The starting design is a nanobody that lies across a group of helices and the N-terminal loop of its target, a HigA family addiction module antidote protein from Chlamydiota. Every structure here, and every gain, loss or tie, is a computed estimate rather than a measurement.

Target sequence: MMVRKRKPTHPGIILEEHYIKPLKITKSFLADSVGISRNTLYKILKKESRITAEVAIRLAKALRTTPELWLNLQQQYDVWEAEHNKEIHSENIRPIVPLAAISYR

Starting nanobody: QVQLQESGGGLVQPGGSLRLSCAASGSTISGNIVGWYRQAPGKQREPVAISLDNGSPHYAEPVKGRFTISRDNAQNKVYLQMNSLKPEDTAVYYCWLHLSDTGKSSWGQGTQVTVSS

This is the structural model for those sequences.
């Protein structure tokens, strides 16, 4: 039985609620520090733009995290969005790899 | 109402170990994001560790390799194993829970860790 996956938290929410706010830094200071425009940062925080690999590396250096934190958050969000977008039509794709070959854990 | 209760803090010598525990009630940690902050006297709160909703752990640079975040979804608890403790790890440690479905975050009241030679 498959457990239904809830909508993942966008990395912009984690960035704002658990880094920007607790560290008491301004959004302008963060944007300058990582070399992105304020508009780009605001879009990430509003869930209107994704965190790219380059931005993830810059955030990791500035905030002393890993790039993987941001990339994993973004990947989970992107996969969920794609799975719940009916225009992807993934339901029509049939497996070509046998089930025995994918059972490795 | 979500409530978080930390325990396991205390006084320990440099190089020692402690295991912090955080019991959650009012909501499940399963499928949600959990983590730990710390706040030393006179300093801002800083992130320590985060466990993503898929279980993937991530650590702040100063604690990587020494601290391990884990969870027990059946007991609804979050843990922070702290090894090779240093005086600069002295702080109040807070656990937190972020509910993916509501967007709400909750924090505990904290447990004191003191590393003193």
């Amino acid at each position: 039985m498959m457990v239904r996956k809830r909508k993942p938290t966008h990395p912009g929410i984690i960035l704002e609620e658990h880094y920007i706010k607790p560290l008491k830094i301004t959004k302008s200071f963060l944007a300058d520090s990582v070399g992105i425009s304020r508009n780009t940062l605001y879009k990430i925080l509003k869930k209107e733009s994704r965190i790219t690999a380059e931005v993830a590396i810059r955030l990791a250096k500035a905030l002393r995290t890993t790039p993987e934190l941001w990339l994993n958050l973004q990947q989970q969000y992107d996969v969920w969005e794609a799975e719940h977008n009916k225009e992807i039509h993934s339901e029509n794709i049939r497996p070509i790899v046998p089930l025995a070959a994918i059972s490795y854990r | 109402q979500v409530q978080l209760q930390e325990s396991g803090g205390g006084l320990v010598q440099p190089g020692g170990s402690l295991r912090l525990s955080c019991a959650a009630s009012g909501s499940t940690i399963s499928g949600n994001i959990v983590g730990w902050y710390r706040q030393a006297p006179g300093k801002q709160r800083e992130p320590v560790a985060i466990s993503l909703d898929n279980g993937s752990p991530h650590y702040a640079e100063p604690v990587k390799g020494r601290f391990t975040i884990s969870r027990d979804n059946a007991q609804n608890k979050v843990y922070l194993q702290m090894n090779s403790l240093k005086p600069e790890d002295t702080a109040v440690y807070y656990c937190w829970l972020h509910l993916s479905d509501t967007g709400k975050s909750s924090w505990g009241q904290g447990t004191q860790v003191t590393v003193s030679s």

Residues are numbered sequentially along each chain, not by an antibody scheme. The nanobody's CDR1 hydrogen bonds to the target's Arg6, and its Ile33 rests on target Ile14. In CDR2, Ile50, Leu52 and His58 cover the helix carrying target Leu69, Asn72 and Leu73. CDR3 meets target Thr9, Ile14 and His18, while framework residues reach target Tyr19 and Arg64. Each step makes one or more swaps in the template, the best design so far, and is judged against it.

The first step, D53R+H58F, makes the modelled interaction much weaker. Binder Asp53 only grazes the target, whereas His58 lies against target Glu68 and Leu69 and hydrogen bonds to Asn72. Phenylalanine cannot make that bond, but the variant has no reliable pose, so neither swap can be singled out.

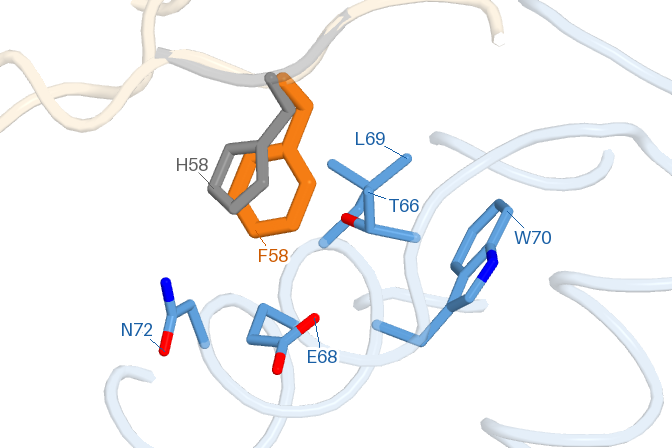
H58F, with the variant laid onto the earlier pose, the old side chain gray, the new one orange, and target Thr66, Glu68, Leu69, Trp70 and Asn72 blue. Here and below, any dashes link polar atoms that lie close in one sampled model; some don't hold up in repeat predictions, and the text doesn't count them.

With I33F+S100I, the nanobody is far less likely to bind, by the model. Binder Ile33 sits on target Ile14 and Ser100 hydrogen bonds to target Thr9. Both replacements are bulkier and the hydroxyl is gone, which may be why no convincing placement emerges.

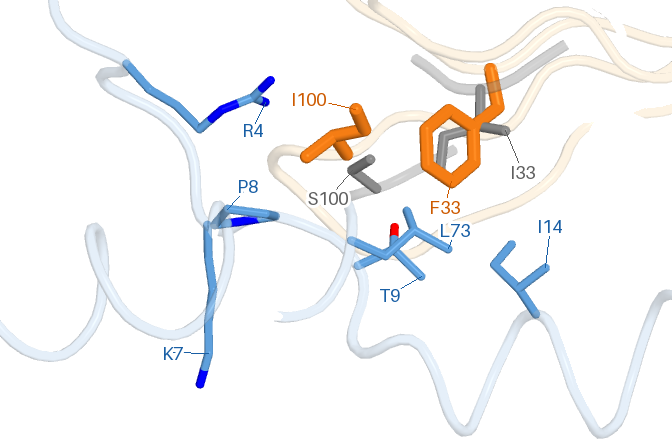
I33F+S100I near target Lys7, Pro8, Thr9 and Ile14.

S56Y+H58Y weakens the modelled interaction sharply. Binder Ser56 only brushes target Asn72, to which His58 hydrogen bonds. Two tyrosines could crowd this helix face, though without a dependable structure that remains a guess.

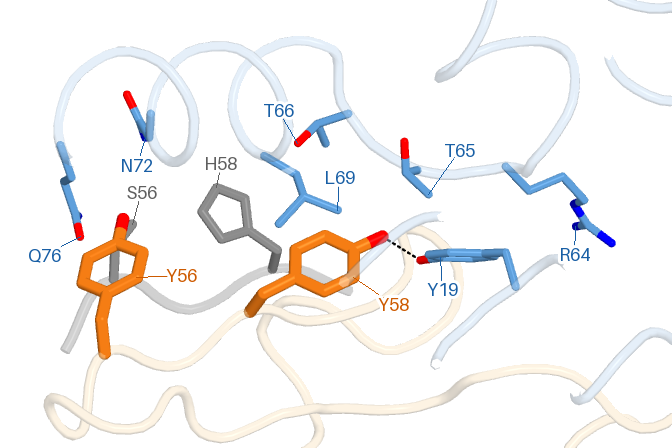
S56Y+H58Y near target Thr66, Leu69, Asn72 and Gln76.

G31D+G103D makes the modelled interaction stronger. Binder Gly103 has no lasting contact, but Asp103 leans on target Ile13 and forms a salt bridge with Lys47. At binder position 31, the backbone hydrogen bond moves from target Arg6 to Arg4. Added negative charge plausibly suits these basic loops, although the credit cannot yet be divided. Both swaps enter the template.

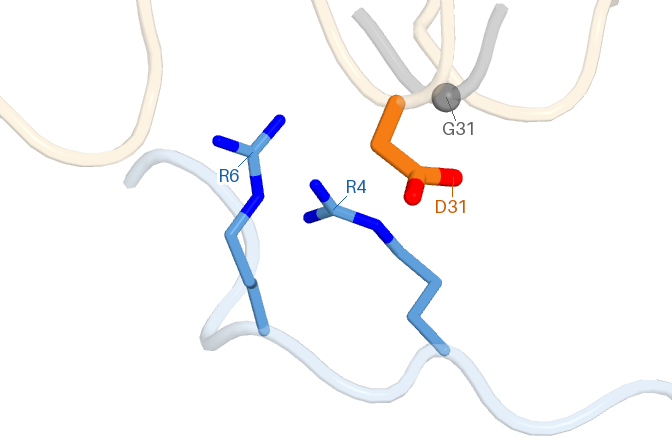
G31D beside target Arg4 and Arg6.

After D101S+D103Y, the modelled interaction is weaker. Binder Tyr103 still touches target Ile13 but cannot form the salt bridge to Lys47, and Ser101 gives up a faint contact with target Arg6. A salt bridge between binder Glu61 and target Arg64 also disappears. Removing acids from a basic neighborhood is a likely cause.

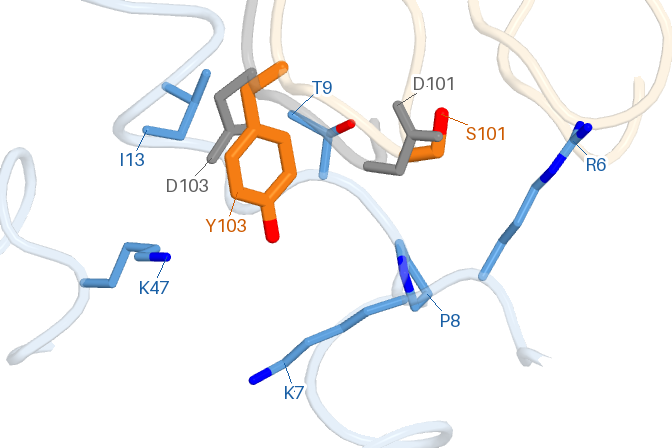
D101S+D103Y with target Arg6, Thr9, Ile13 and Lys47.

N54L+D101E leaves the design less likely to bind, by the model. In this template, binder Asn54 hydrogen bonds to target Gln76, which leucine merely skims. The longer Glu101 does settle against target Arg6, but binder Glu61 loses its bridge to target Arg64 and His98 slips off target Ile14. These losses may outweigh the new contact.

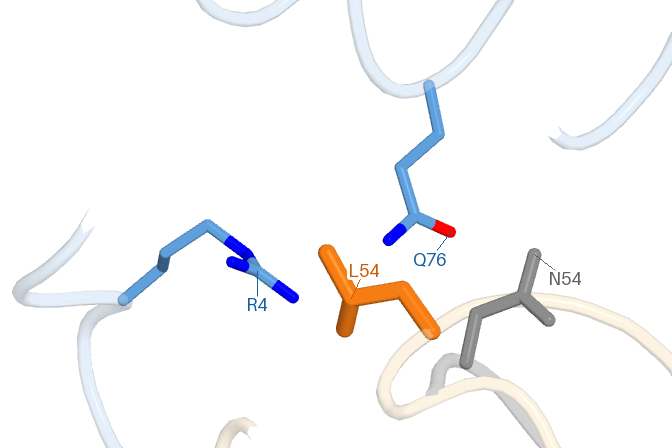
N54L with target Arg4 and Gln76.

The modelled interaction also weakens with D103S alone. Serine is short and neutral, so the binder loses both the salt bridge to target Lys47 and its firm contact with Ile13, keeping only a light touch on Ile13 and Glu17. This isolates Asp103 as a useful residue.

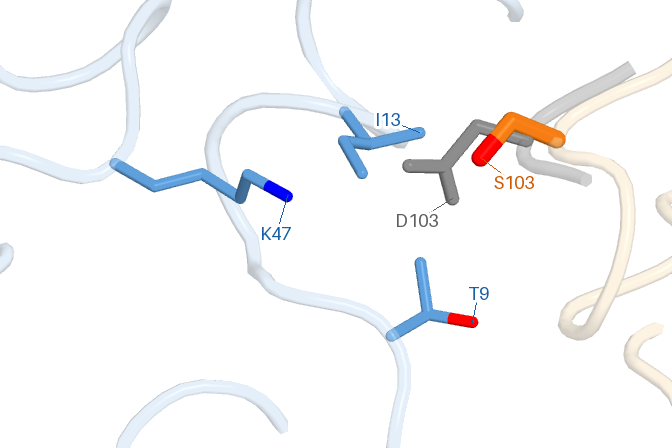
D103S with target Thr9, Ile13 and Lys47.

I33L+D101G leaves the modelled interaction essentially unchanged. Binder Leu33 covers target Ile14 as isoleucine does. Gly101 trades a faint contact with target Arg6 for backbone hydrogen bonds to Lys7 and Thr9, while binder Asp103 leaves target Ile13 and Lys47, and His98 leaves target Thr9. The flexible glycine may let CDR3 exchange one grip for another. The template stays as it is.

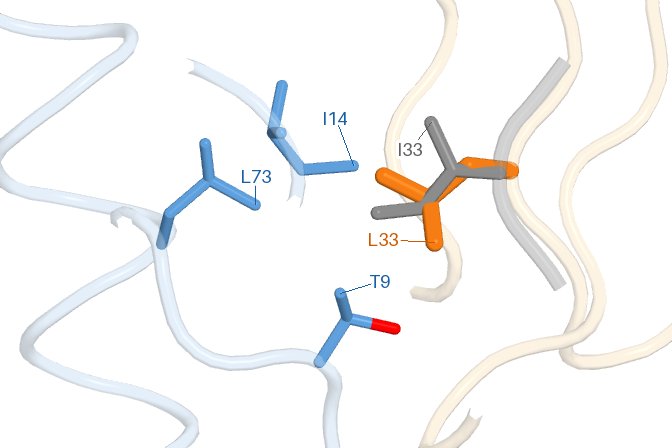
I33L with target Thr9, Ile14 and Leu73.

With H58F by itself, the design is more likely to bind, by the model. Binder His58 hydrogen bonds to target Thr66 and Asn72 in this template. Phenylalanine gives up those bonds and lays its ring across target Glu68, Leu69 and Asn72. Broader nonpolar packing seems to repay that loss, along with the loss of the binder's Glu61 bridge to target Arg64. Phe58 is carried forward.

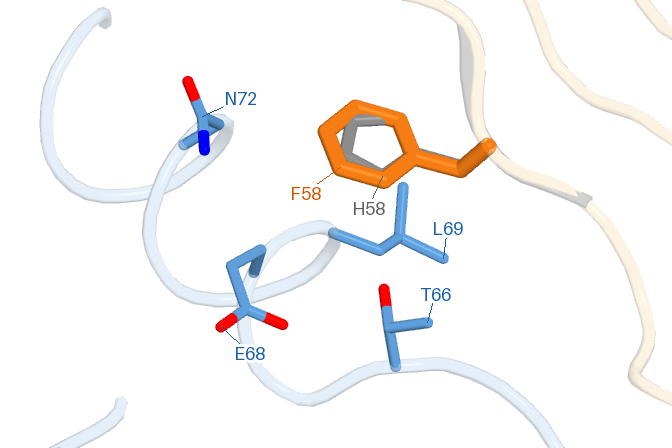
H58F against target Thr66, Glu68, Leu69 and Asn72.

D53E+F58H makes no real difference to the modelled interaction. Binder Asp53, which by now forms a salt bridge with target Arg4, becomes a glutamate that touches Pro8 and hydrogen bonds to Thr9 and Gln76. His58 regains its bond to target Asn72, while binder His98 loses target Glu17 and His18. Since the previous step favors Phe58, Glu53 may be compensating for its removal. Neither swap is kept.

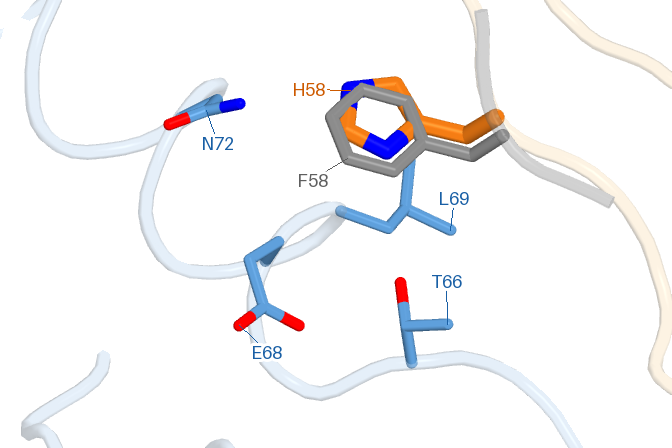
F58H against target Thr66, Glu68, Leu69 and Asn72.

The modelled interaction becomes much weaker with L52W+D101Y. Binder Leu52 fits against target Asn72 and Leu73, and Asp101 now pairs with target Arg6. No trustworthy pose remains, and either the bulk of tryptophan or the missing charge could be responsible.

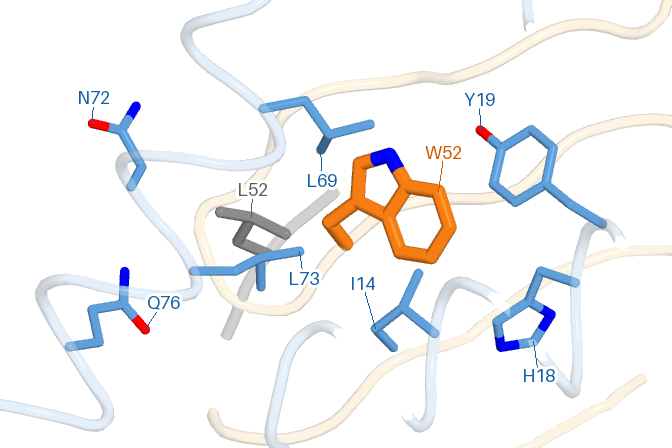
L52W among target Ile14, Leu69, Asn72, Leu73 and Gln76.

D53S+S100R makes binding less likely, by the model. Binder Ser53 loses the salt bridge to target Arg4 and hardly reaches Gln76. Arg100 replaces a loosely touching serine, hydrogen bonds to the backbone of target Arg6 and lies along Lys7 and Pro8. Despite these contacts, both swaps make the binder more positive beside a positive loop, which probably counts against them.

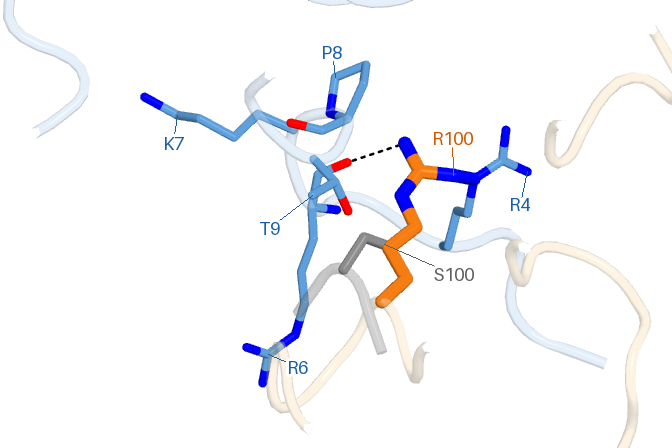
S100R along target Arg4, Arg6, Lys7, Pro8 and Thr9.

On its own, D53R weakens the modelled interaction. The arginine hydrogen bonds to the backbone of target Arg6 and rests on Pro8, but the salt bridge to Arg4 is gone. Binder Glu61 recovers its bridge to target Arg64, while His98 and Trp107 lose packing on target His18 and Pro22, respectively. Reversing the charge appears costly in this template.

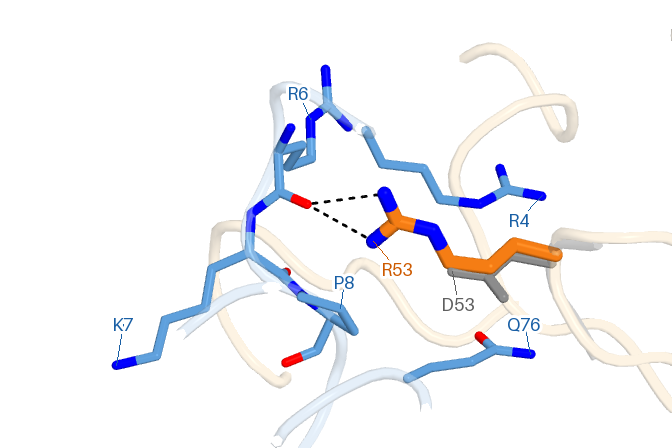
D53R with target Arg4, Arg6, Lys7, Pro8 and Gln76.

I50V+F58W leaves the nanobody much less likely to bind, by the model. Binder Ile50 and Phe58 both press on target Leu69, and this step shrinks one while enlarging the other. The patch may need a close fit, but the variant cannot be placed reliably enough to tell.

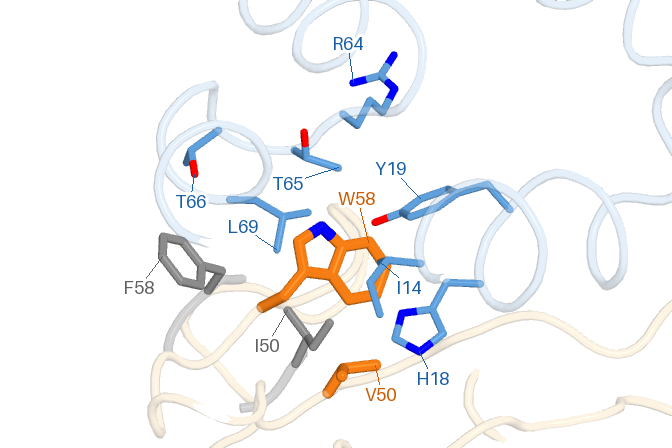
I50V+F58W near target Tyr19, Arg64, Thr66 and Leu69.

With N54Q+D103S, the modelled interaction weakens greatly, and no credible pose is found. Binder Asn54 has only marginal contact with target Gln76 here, whereas Asp103 holds target Ile13 and Lys47. The earlier cost of D103S suggests that it contributes, though Gln54 may add to the damage.

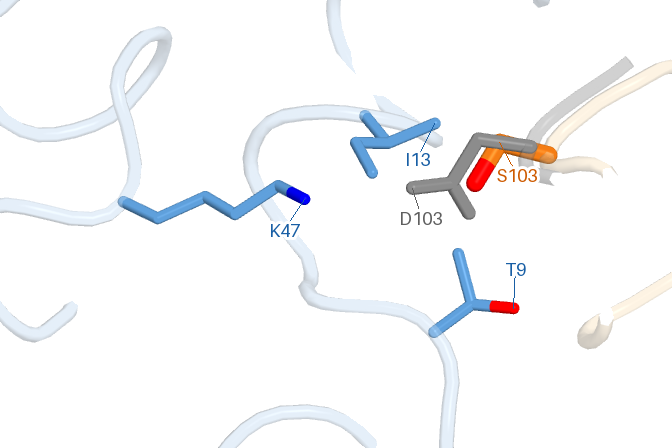
D103S near target Thr9, Ile13 and Lys47.

S27D+D53R strengthens the modelled interaction. Binder Ser27 has no steady partner, but Asp27 forms a salt bridge with target Arg6. Arg53 again exchanges the bridge to target Arg4 for contacts with the Arg6 backbone and Pro8. Binder Asp31 now touches target Arg6, Ser100 bonds to the backbone of target Lys7, and Glu61 bridges to target Arg64, although Tyr37 lets go of target His18 and Pro22.

Because D53R alone is unfavorable in the same template, Asp27 makes the difference, perhaps by offsetting the added positive charge. Whether Arg53 itself helps is untested. Both swaps are kept, so the template now contains the very pair that fares so poorly in the first step: a swap's effect depends on its surroundings.

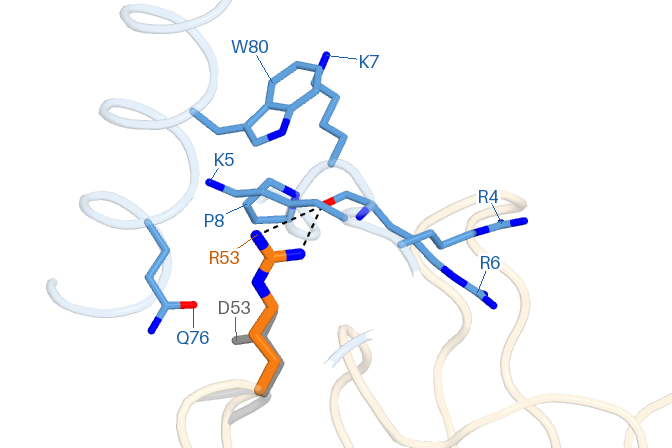
D53R with target Arg4, Lys5, Arg6, Lys7, Pro8 and Gln76.

S100Q makes the design far less likely to bind, by the model. Binder Ser100 tucks against target Thr9 and hydrogen bonds to the Lys7 backbone, whereas glutamine only skims Lys7, Pro8 and Thr9. A new bond from binder Asn32 to target Arg6 does not make up for it. Together with the isoleucine and arginine variants, this suggests that the site suits a small side chain.

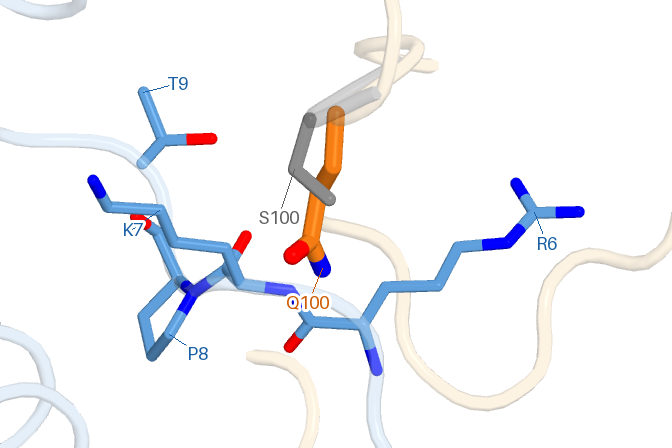
S100Q beside target Arg6, Lys7, Pro8 and Thr9.

The modelled interaction gets weaker with N32H. Binder Asn32 scarcely touches target Arg6, and histidine both packs against it and hydrogen bonds to it. However, binder Asp101 loses its salt bridge to that arginine and Ser100 leaves target Thr9, even as Tyr37 regains target His18 and Pro22. The histidine may be displacing a better partner for Arg6.

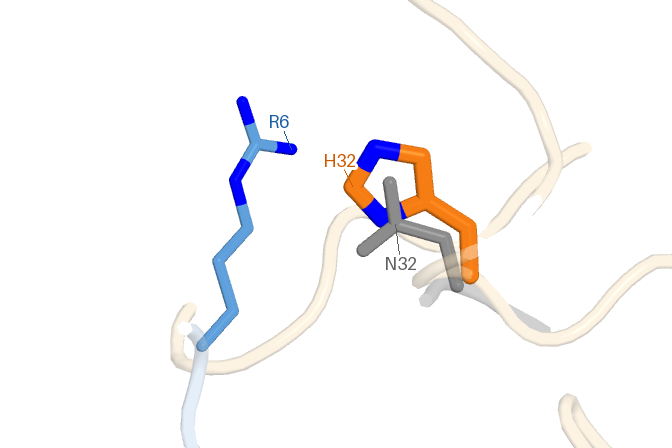
N32H beside target Arg6.

I50L+R53N produces a much weaker modelled interaction. Binder Leu50, branched differently from isoleucine, only grazes target Ile14 and Leu69. Asn53 stays on target Pro8 but moves its hydrogen bond from the Arg6 backbone to that of Thr9. Binder Glu61 and Ser100 also lose their hold on target Arg64 and Thr9, respectively. Looser packing on Leu69 is a plausible cause, but the swaps are not separated.

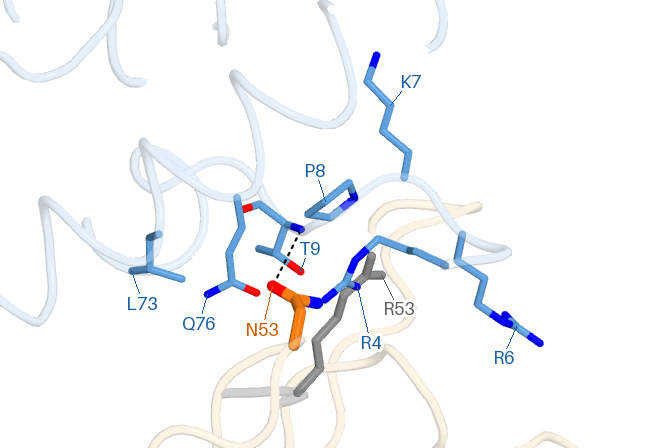
R53N with target Arg4, Arg6, Pro8, Thr9 and Gln76.

The best design overall carries S27D+G31D+D53R+H58F+G103D. By the model, it is far more likely to bind than the starting nanobody, although its predicted interface is only moderately certain.

Final nanobody: QVQLQESGGGLVQPGGSLRLSCAASGDTISDNIVGWYRQAPGKQREPVAISLRNGSPFYAEPVKGRFTISRDNAQNKVYLQMNSLKPEDTAVYYCWLHLSDTDKSSWGQGTQVTVSS

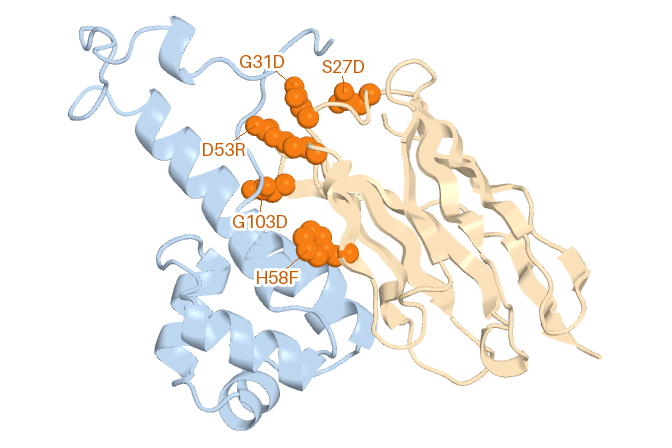
The final complex, with the target pale blue, the binder pale orange and the side chains that differ from the start as orange spheres.

For this target, the predictions favor acidic side chains around a closely fitted, largely nonpolar center. Binder Asp27, Asp31 and Asp101 gather at target Arg6, Asp103 pairs with target Lys47, and Glu61 with target Arg64. Of these, positions 27 and 103 have the most direct support. In the center, the predictions favor phenylalanine at binder position 58 and medium-sized aliphatic residues at 33, 50 and 52, covering target Ile14, Leu69 and Leu73. Binder Trp96, His98, Ser105 and Trp107 hold target Thr9, Ile14 and His18, though they are never varied. Position 100 does best with a small serine that can reach the target backbone.

The predictions discourage enlarging binder position 100, removing the acid at 103, crowding target Arg6 from position 32, and adding positive charge near the target's N-terminal loop without a balancing acid. Variants with larger aromatics at binder positions 33, 52, 56 or 58, or with Ile50 replaced, also fare poorly, but each carries a second swap, so those warnings are less certain.